Interviewer: The target is 2'-5' RNA ligase from Epibacterium ulvae: MPSSSSVSASALFSLWLVPDAPTRETLAADILSLTCASGTAPFVPHVTLAGDLPDTSDDIAAIVQRIAAQARPIRLTVAEVAQGDQFFKSLFLRLDRSPQITQLRAHCTAFGEAIDQASFDPHISLAYGNMPKEARQEAMQAARRWVGTSIEVSAISLVQSSSETPIQDWQILHRFPLIGQD

The starting minibinder is: GEAERERLRKLAAEAEPEIDKALKELPKKTKMQQDIAAFLKQQMAEVDPNGDPESGLKFYQNVLRVIAEHQ

Here is the predicted structure of the unmutated complex.
């Protein structure tokens, strides 16, 4: 009998850098606070290292493991609080574009996607979509406490997530420790 | 020290079934309630019980408070 292998086009993946504890929990609390105040959708705090990756094979976990094995845990510095008019880039912490995160992003060409390193803008969203102007201003002011802080990340997360996946259906599938050497 | 970290791990572990019960009892009639439930399921999968137990416990206590506020 033929297999039911017709799901590949709808199964999109992302690679995230999820902050280590305790930063993860503090950011999650900030995101949830905005949900409670403004109705914005909550989500796990993360940097999107690569998004909208196709389901190219059963080897996706092996590819991500190889990428993670080539890097040490990363320390990311928050450069500023920023806002924009794109749904998924609306209120966010912009991070310094360090050599370490840039190199890690470059390894994602293993998925056959052209990587535009010049446009890579690593960030951690605090809220998606619109919110009332006064609430946004208050949230940005509160978020200034992050500026200049270090965010440590010790793993790459493989995630079922895309721009077309409802936020409530985003699911972290596996974490791959960053175990590289100098 | 380590005795305090162990105490906090135990408290966090004791909070986990309380959160599970509270999530099951949370109505899922509004978008807000549905979003909170989905978010907490995602976050519970990320909590590392061997990580920072103080931040984990504090997050669990915040979770229980938010669930209670949205009953």
């Amino acid at each position: 009998m033929p297999s039911s292998s017709s799901v590949s086009a709808s199964a999109l993946f992302s690679l995230w850098l999820v902050p280590d504890a305790p930063t993860r929990e503090t950011l999650a609390a900030d995101i949830l606070s905005l949900t409670c105040a403004s109705g914005t959708a909550p989500f796990v705090p993360h940097v999107t290292l690569a998004g909208d990756l196709p389901d190219t094979s059963d080897d996706i976990a092996a590819i991500v493991q190889r990428i993670a094995a080539q890097a040490r845990p990363i320390r990311l510095t928050v450069a500023e609080v920023a806002q924009g008019d794109q749904f998924f880039k609306s209120l966010f912490l912009r991070l310094d574009r360090s050599p370490q995160i840039t190199q890690l992003r470059a390894h994602c060409t293993a998925f056959g996607e052209a990587i535009d390193q010049a446009s890579f803008d690593p960030h951690i969203s605090l809220a998606y979509g619109n919110m009332p102007k006064e609430a946004r201003q208050e949230a940005m002011q509160a978020a200034r406490r992050w500026v200049g802080t270090s965010i440590e990340v010790s793993a790459i997360s493989l995630v079922q997530s895309s721009s077309e996946t409802p936020i409530q259906d985003w699911q972290i599938l596996h974490r791959f420790p960053l175990i590289g050497q100098d | 020290g380590e005795a305090e970290r162990e105490r906090l791990r135990k408290l966090a572990a004791e909070a986990e079934p309380e959160i599970d019960k509270a999530l099951k009892e949370l109505p899922k009639k509004t978008k807000m309630q549905q979003d909170i439930a989905a978010f907490l399921k995602q976050q519970m999968a990320e909590v590392d019980p061997n990580g920072d137990p103080e931040s984990g416990l504090k997050f669990y206590q915040n979770v229980l408070r938010v669930i209670a506020e949205h009953q």

Designer: Every structure and outcome here is a model's prediction, untested by experiment.

Interviewer: Take D35E+A38Q+E46K. The binder's D35 rests on target P42 and A38 on Q168, while E46 meets I172 and bonds to R24 through its backbone. What is the binding outcome?

Designer: Greatly impaired binding is predicted. No reliable pose emerges, so I can't blame any one swap.

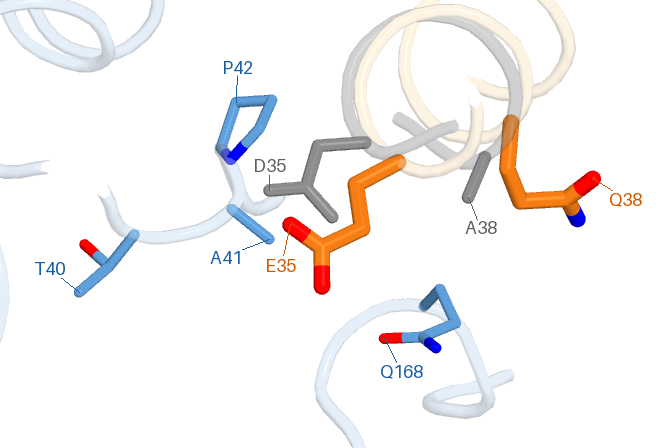
D35E and A38Q near target T40, A41, P42 and Q168, with old side chains gray, new ones orange and target residues blue. Each close-up shows one of several predicted models, with close polar atoms joined by dashes; the discussion ignores those that don't recur across predictions.

Interviewer: The binder's F59 lies against target E25. Is binding preserved with F59Y?

Designer: No, it's predicted to be reduced. Tyrosine still meets E25, but binder E46 loses target I172. The added hydroxyl may be a poor fit.

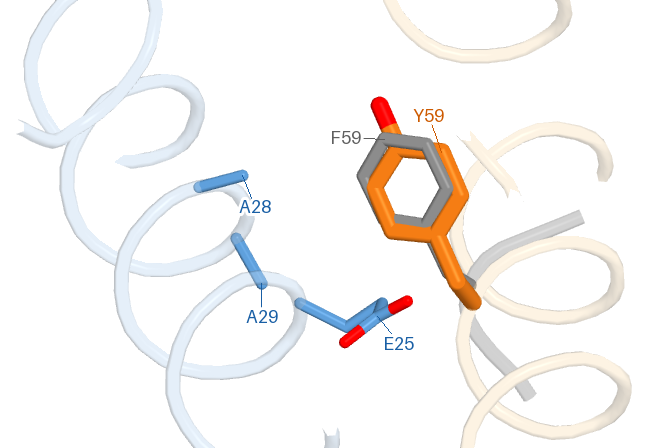
F59Y beside target E25, A28 and A29.

Interviewer: M32, S55 and F59 touch target T35, P22 and E25, respectively. After M32L+S55N+F59Y, how well does it bind?

Designer: Probably less well. The pose shifts: L32 adds target G39 and T40, N55 only grazes P22, and binder F39 loses A28. F59Y, unfavorable alone, may contribute.

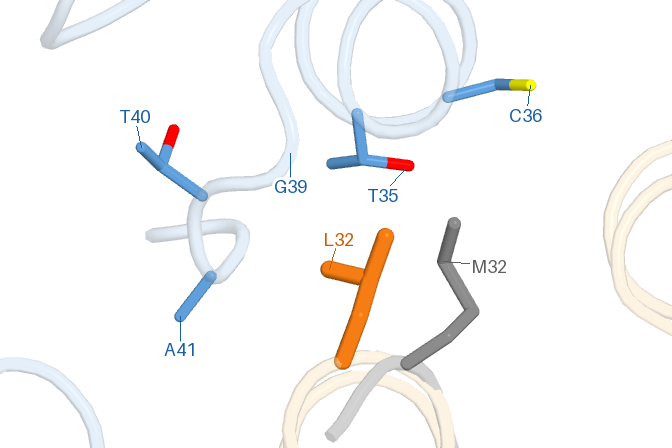
M32L near target T35, C36, G39, T40 and A41.

Interviewer: A38 contacts target Q168, and Q43 brushes A28, V44 and P45. Any penalty from A38G+Q43L?

Designer: Yes, a predicted penalty. Leucine settles against target R24, A28 and V44, but glycine lets go of Q168. It may also loosen the binder's second helix, outweighing the leucine's contacts.

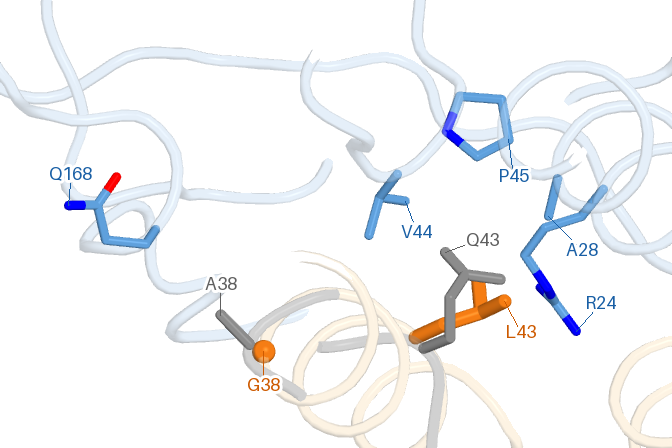
Q43L and A38G with target R24, A28, V44, P45 and Q168.

Interviewer: D52, in a binder loop, skims target A21 and P22. Would D52R strengthen the grip?

Designer: No, the modelled grip weakens. Arginine finds no lasting partner. Aspartate may help start the following helix, a job arginine does poorly.

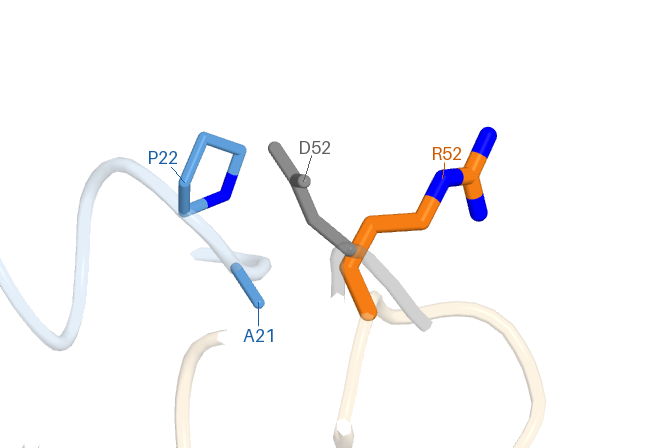
D52R near target A21 and P22.

Interviewer: E46 has its backbone bond to target R24 and its contact with I172. How would you characterise E46F?

Designer: Improved predicted binding, so it becomes the incumbent. The backbone bond stays, and the ring nestles among target V18, R24, V44, S157, I172 and R175. Binder Q42 and A45 also reach I172. Those nonpolar side chains and arginine stems probably suit a ring better than a carboxylate.

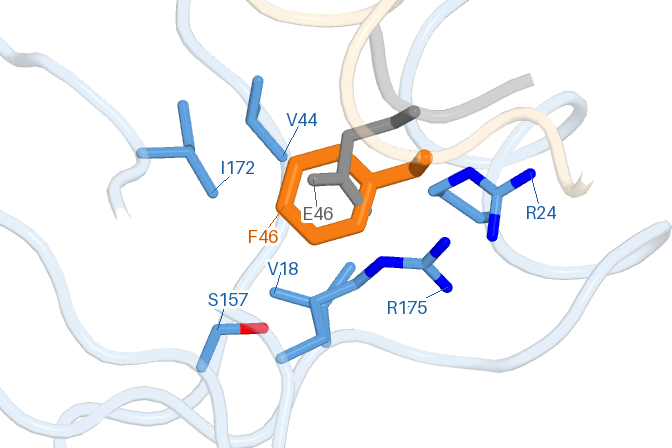
E46F among target V18, R24, V44, S157, I172 and R175.

Interviewer: On that incumbent, Q34 grazes target Q168, F59 meets E25 and H70 grazes C36. Does Q34H+F59Y+H70Y preserve binding?

Designer: No, the prediction drops sharply. All three new residues only skim those same partners. The looser hold on E25 may matter, but hardly explains so large a fall.

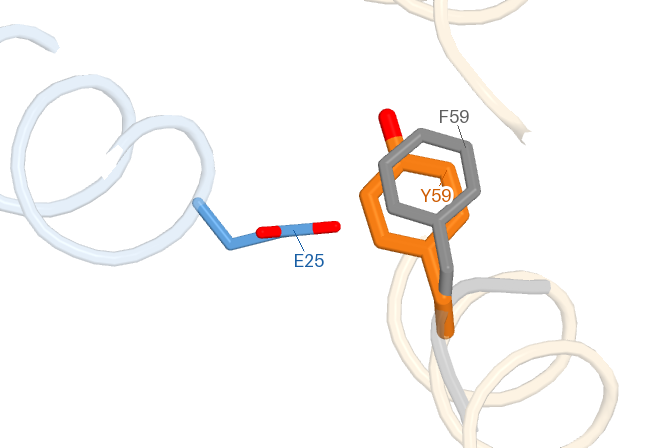
F59Y beside target E25.

Interviewer: D35 touches target P42, F46 fills its pocket, and F59 meets E25. How does it bind after D35N+F46H+F59I?

Designer: Probably about as well as before, so the incumbent stays. N35 moves to target A41 and I59 keeps E25. H46 contacts W16, V44 and I172, its backbone bonding to R175. Another flat ring seems tolerable, though the swaps could offset one another.

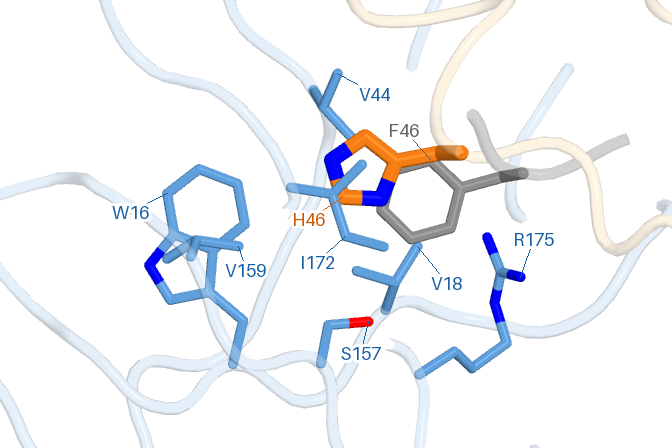
F46H among target W16, V18, V44, S157, V159, I172 and R175.

Interviewer: M32, D35 and A38 lie against target T35, P42 and Q168. Does M32D+D35Y+A38E carry a penalty?

Designer: A large one is predicted. D32 hydrogen-bonds to target Q168, and Y35 spreads over A41, P42, I167 and Q168, bonding to P42's backbone. But the pose shifts, E38 has no steady partner, and binder Q42 loses its bond to I167. The new contacts may come at the expense of established ones.

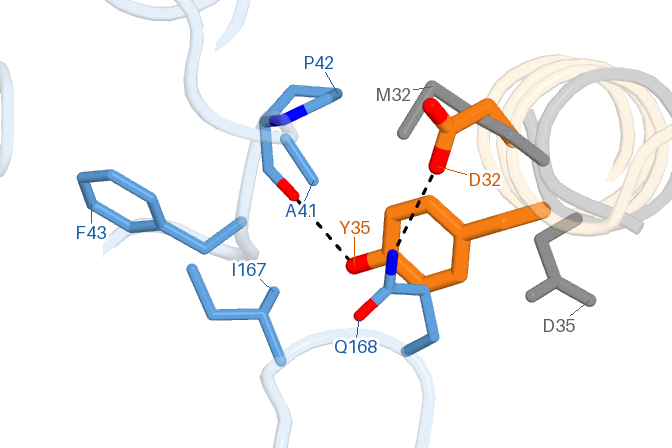
D35Y and M32D near target A41, P42, F43, I167 and Q168, with the old binder laid onto the new pose.

Interviewer: D35 rests on target P42, and I36 on L32. Would D35E+I36D tighten the grip?

Designer: No, it's expected to weaken greatly. E35 reaches target A41 and Q168, but D36 scarcely meets L32, and binder M32 loses T35. A charge beside that greasy leucine is probably costly.

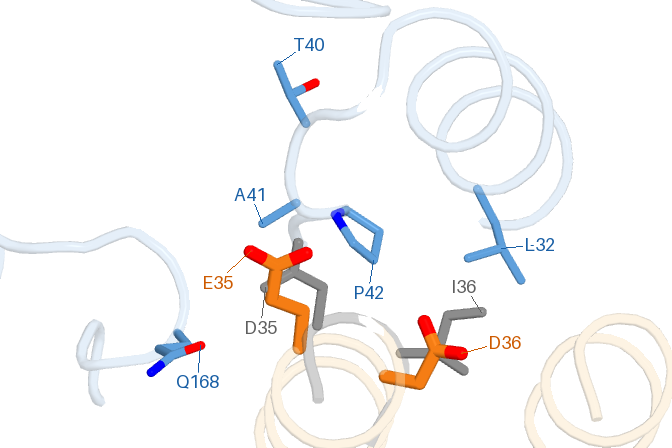
D35E and I36D near target L32, T40, A41, P42 and Q168.

Interviewer: I36 contacts target L32, F46 sits in its pocket, and F59 meets E25. What is the outcome of I36E+F46Y+F59V?

Designer: Severely impaired binding, as modelled. Y46 hydrogen-bonds to target S157 but loses V44, V59 nearly leaves E25, and E36 stays against L32. An acid at 36 is again suspect, though not isolated.

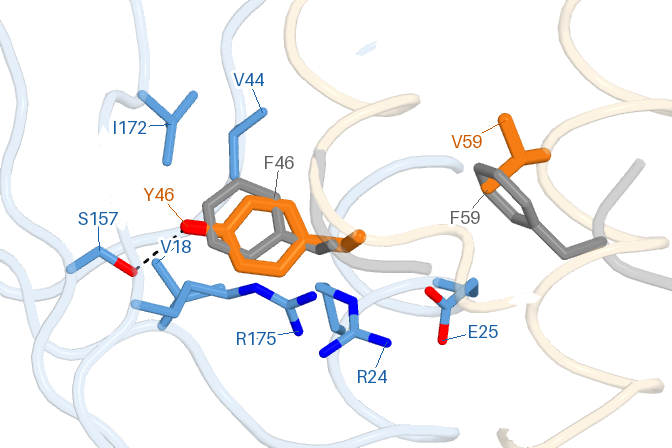
F46Y and F59V with target V18, R24, E25, V44, S157, I172 and R175.

Interviewer: Neither D48 nor N62 has a steady target contact. Is binding preserved with D48N+N62H?

Designer: Preserved and improved in the prediction, so both join the incumbent. N48 hydrogen-bonds to target D20, while H62 brushes L32. Binder V47 gains a backbone bond to R175 and F59 adds A28 and A29, though F46 loses its bond to R24. Removing a negative charge near target D20 plausibly helps, but either swap could be responsible.

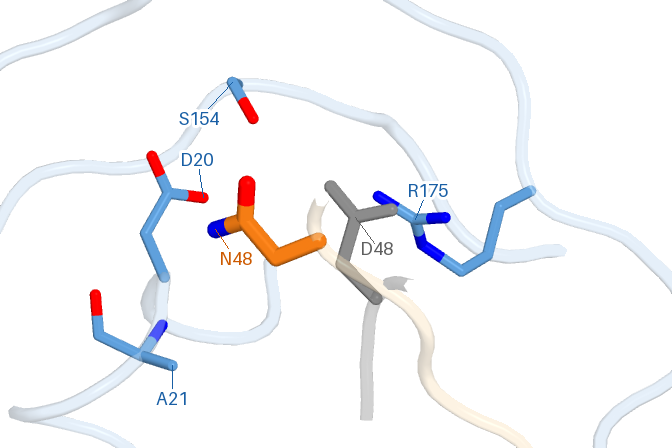
D48N near target D20, A21, S154 and R175, with the old binder laid onto the new pose.

Interviewer: The binder's own D20, in its first helix, has no lasting target contact. How well does D20E bind?

Designer: Probably less well. Glutamate makes no steady contact either. Elsewhere, backbone bonds rearrange and N48 loses some contact with target D20, but the cause is unclear.

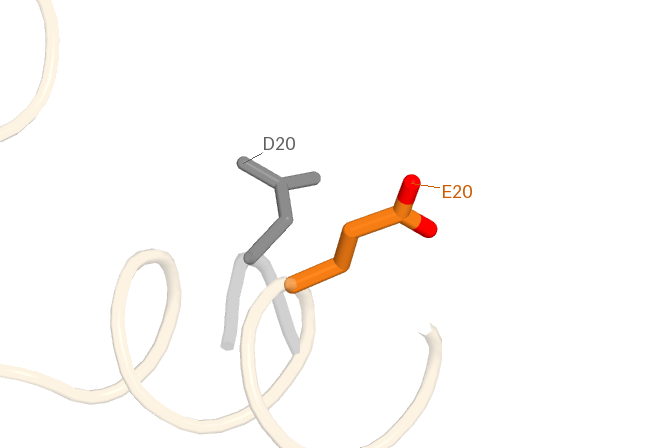
D20E, with no target residue close enough to draw.

Interviewer: Besides the binder's uninvolved D20, A45 grazes target I172 and R175, and G56 grazes E25. Any penalty from D20E+A45V+G56R?

Designer: None; it's a predicted bonus, and all three enter the incumbent. V45 sits against target I172, F46 regains its bond to R24, and R56 only skims E25. E20 stays clear. Since D20E alone is unfavorable, the gain likely involves valine's extra nonpolar bulk, arginine steadying the helix near an acid, or both.

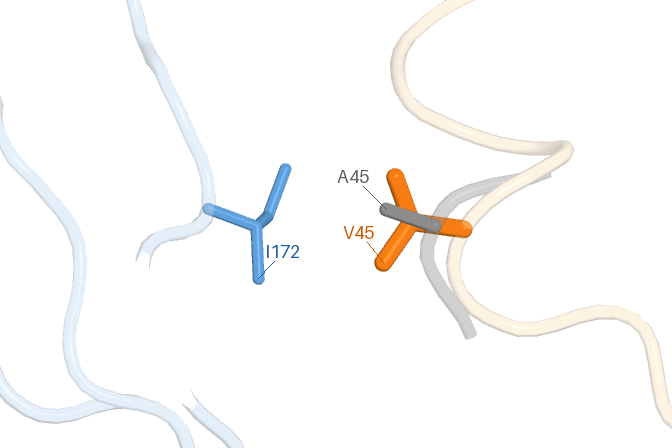
A45V beside target I172.

Interviewer: M32 now touches target C36 and G39, D35 touches A41, and F39 lies among A28, L32, P42 and F43. Would M32N+D35Y+F39V strengthen the grip?

Designer: No, the computed grip is far weaker. Y35 covers target A41, P42, I167 and Q168, but N32 disengages and V39 keeps only P42. Valine probably leaves much of the ring's hydrophobic site empty.

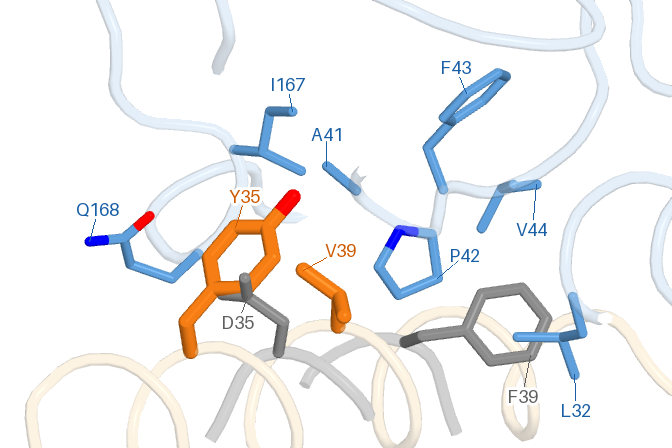
F39V and D35Y with target L32, A41, P42, F43, V44, I167 and Q168.

Interviewer: Which design comes out best?

Designer: The one carrying D20E+A45V+E46F+D48N+G56R+N62H, predicted to bind far better than the start: GEAERERLRKLAAEAEPEIEKALKELPKKTKMQQDIAAFLKQQMVFVNPNGDPESRLKFYQHVLRVIAEHQ

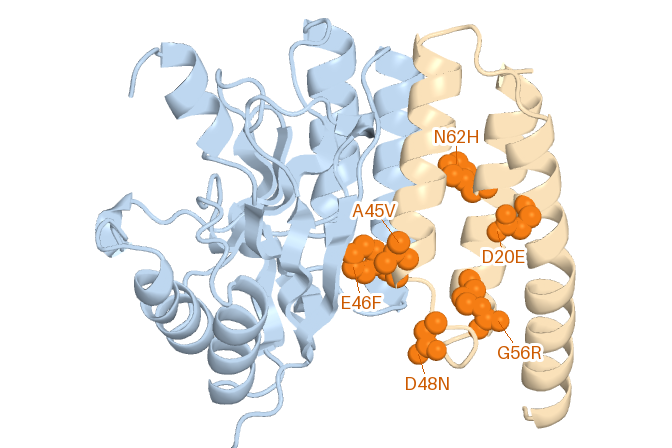
The final complex, with the target pale blue, the binder pale orange and side chains that differ from the start as orange spheres.

Interviewer: What does this target want from a binder?

Designer: The predictions favor two aromatic anchors on the second helix: F39 against target A28, L32, P42 and F43, and F46 in the pocket around V18, V44 and I172. E46F is the only gain traced to a single swap. Between the anchors, the polar Q42 bonds to the backbone of target I167 and W170, and the nonpolar V45 covers I172. Binder positions 32 and 36 seem best kept hydrophobic, and 48 neutral.

On the third helix, S55 and F59 hold the target around E25, H62 hydrogen-bonds to A29 and S33, and V66 and H70 cover L32 and C36.

The predictions discourage tyrosine at 59 and arginine at 52. From combined swaps only, they also discourage acids at 36, tyrosine or glutamate at 35, replacing A38, and shrinking F39.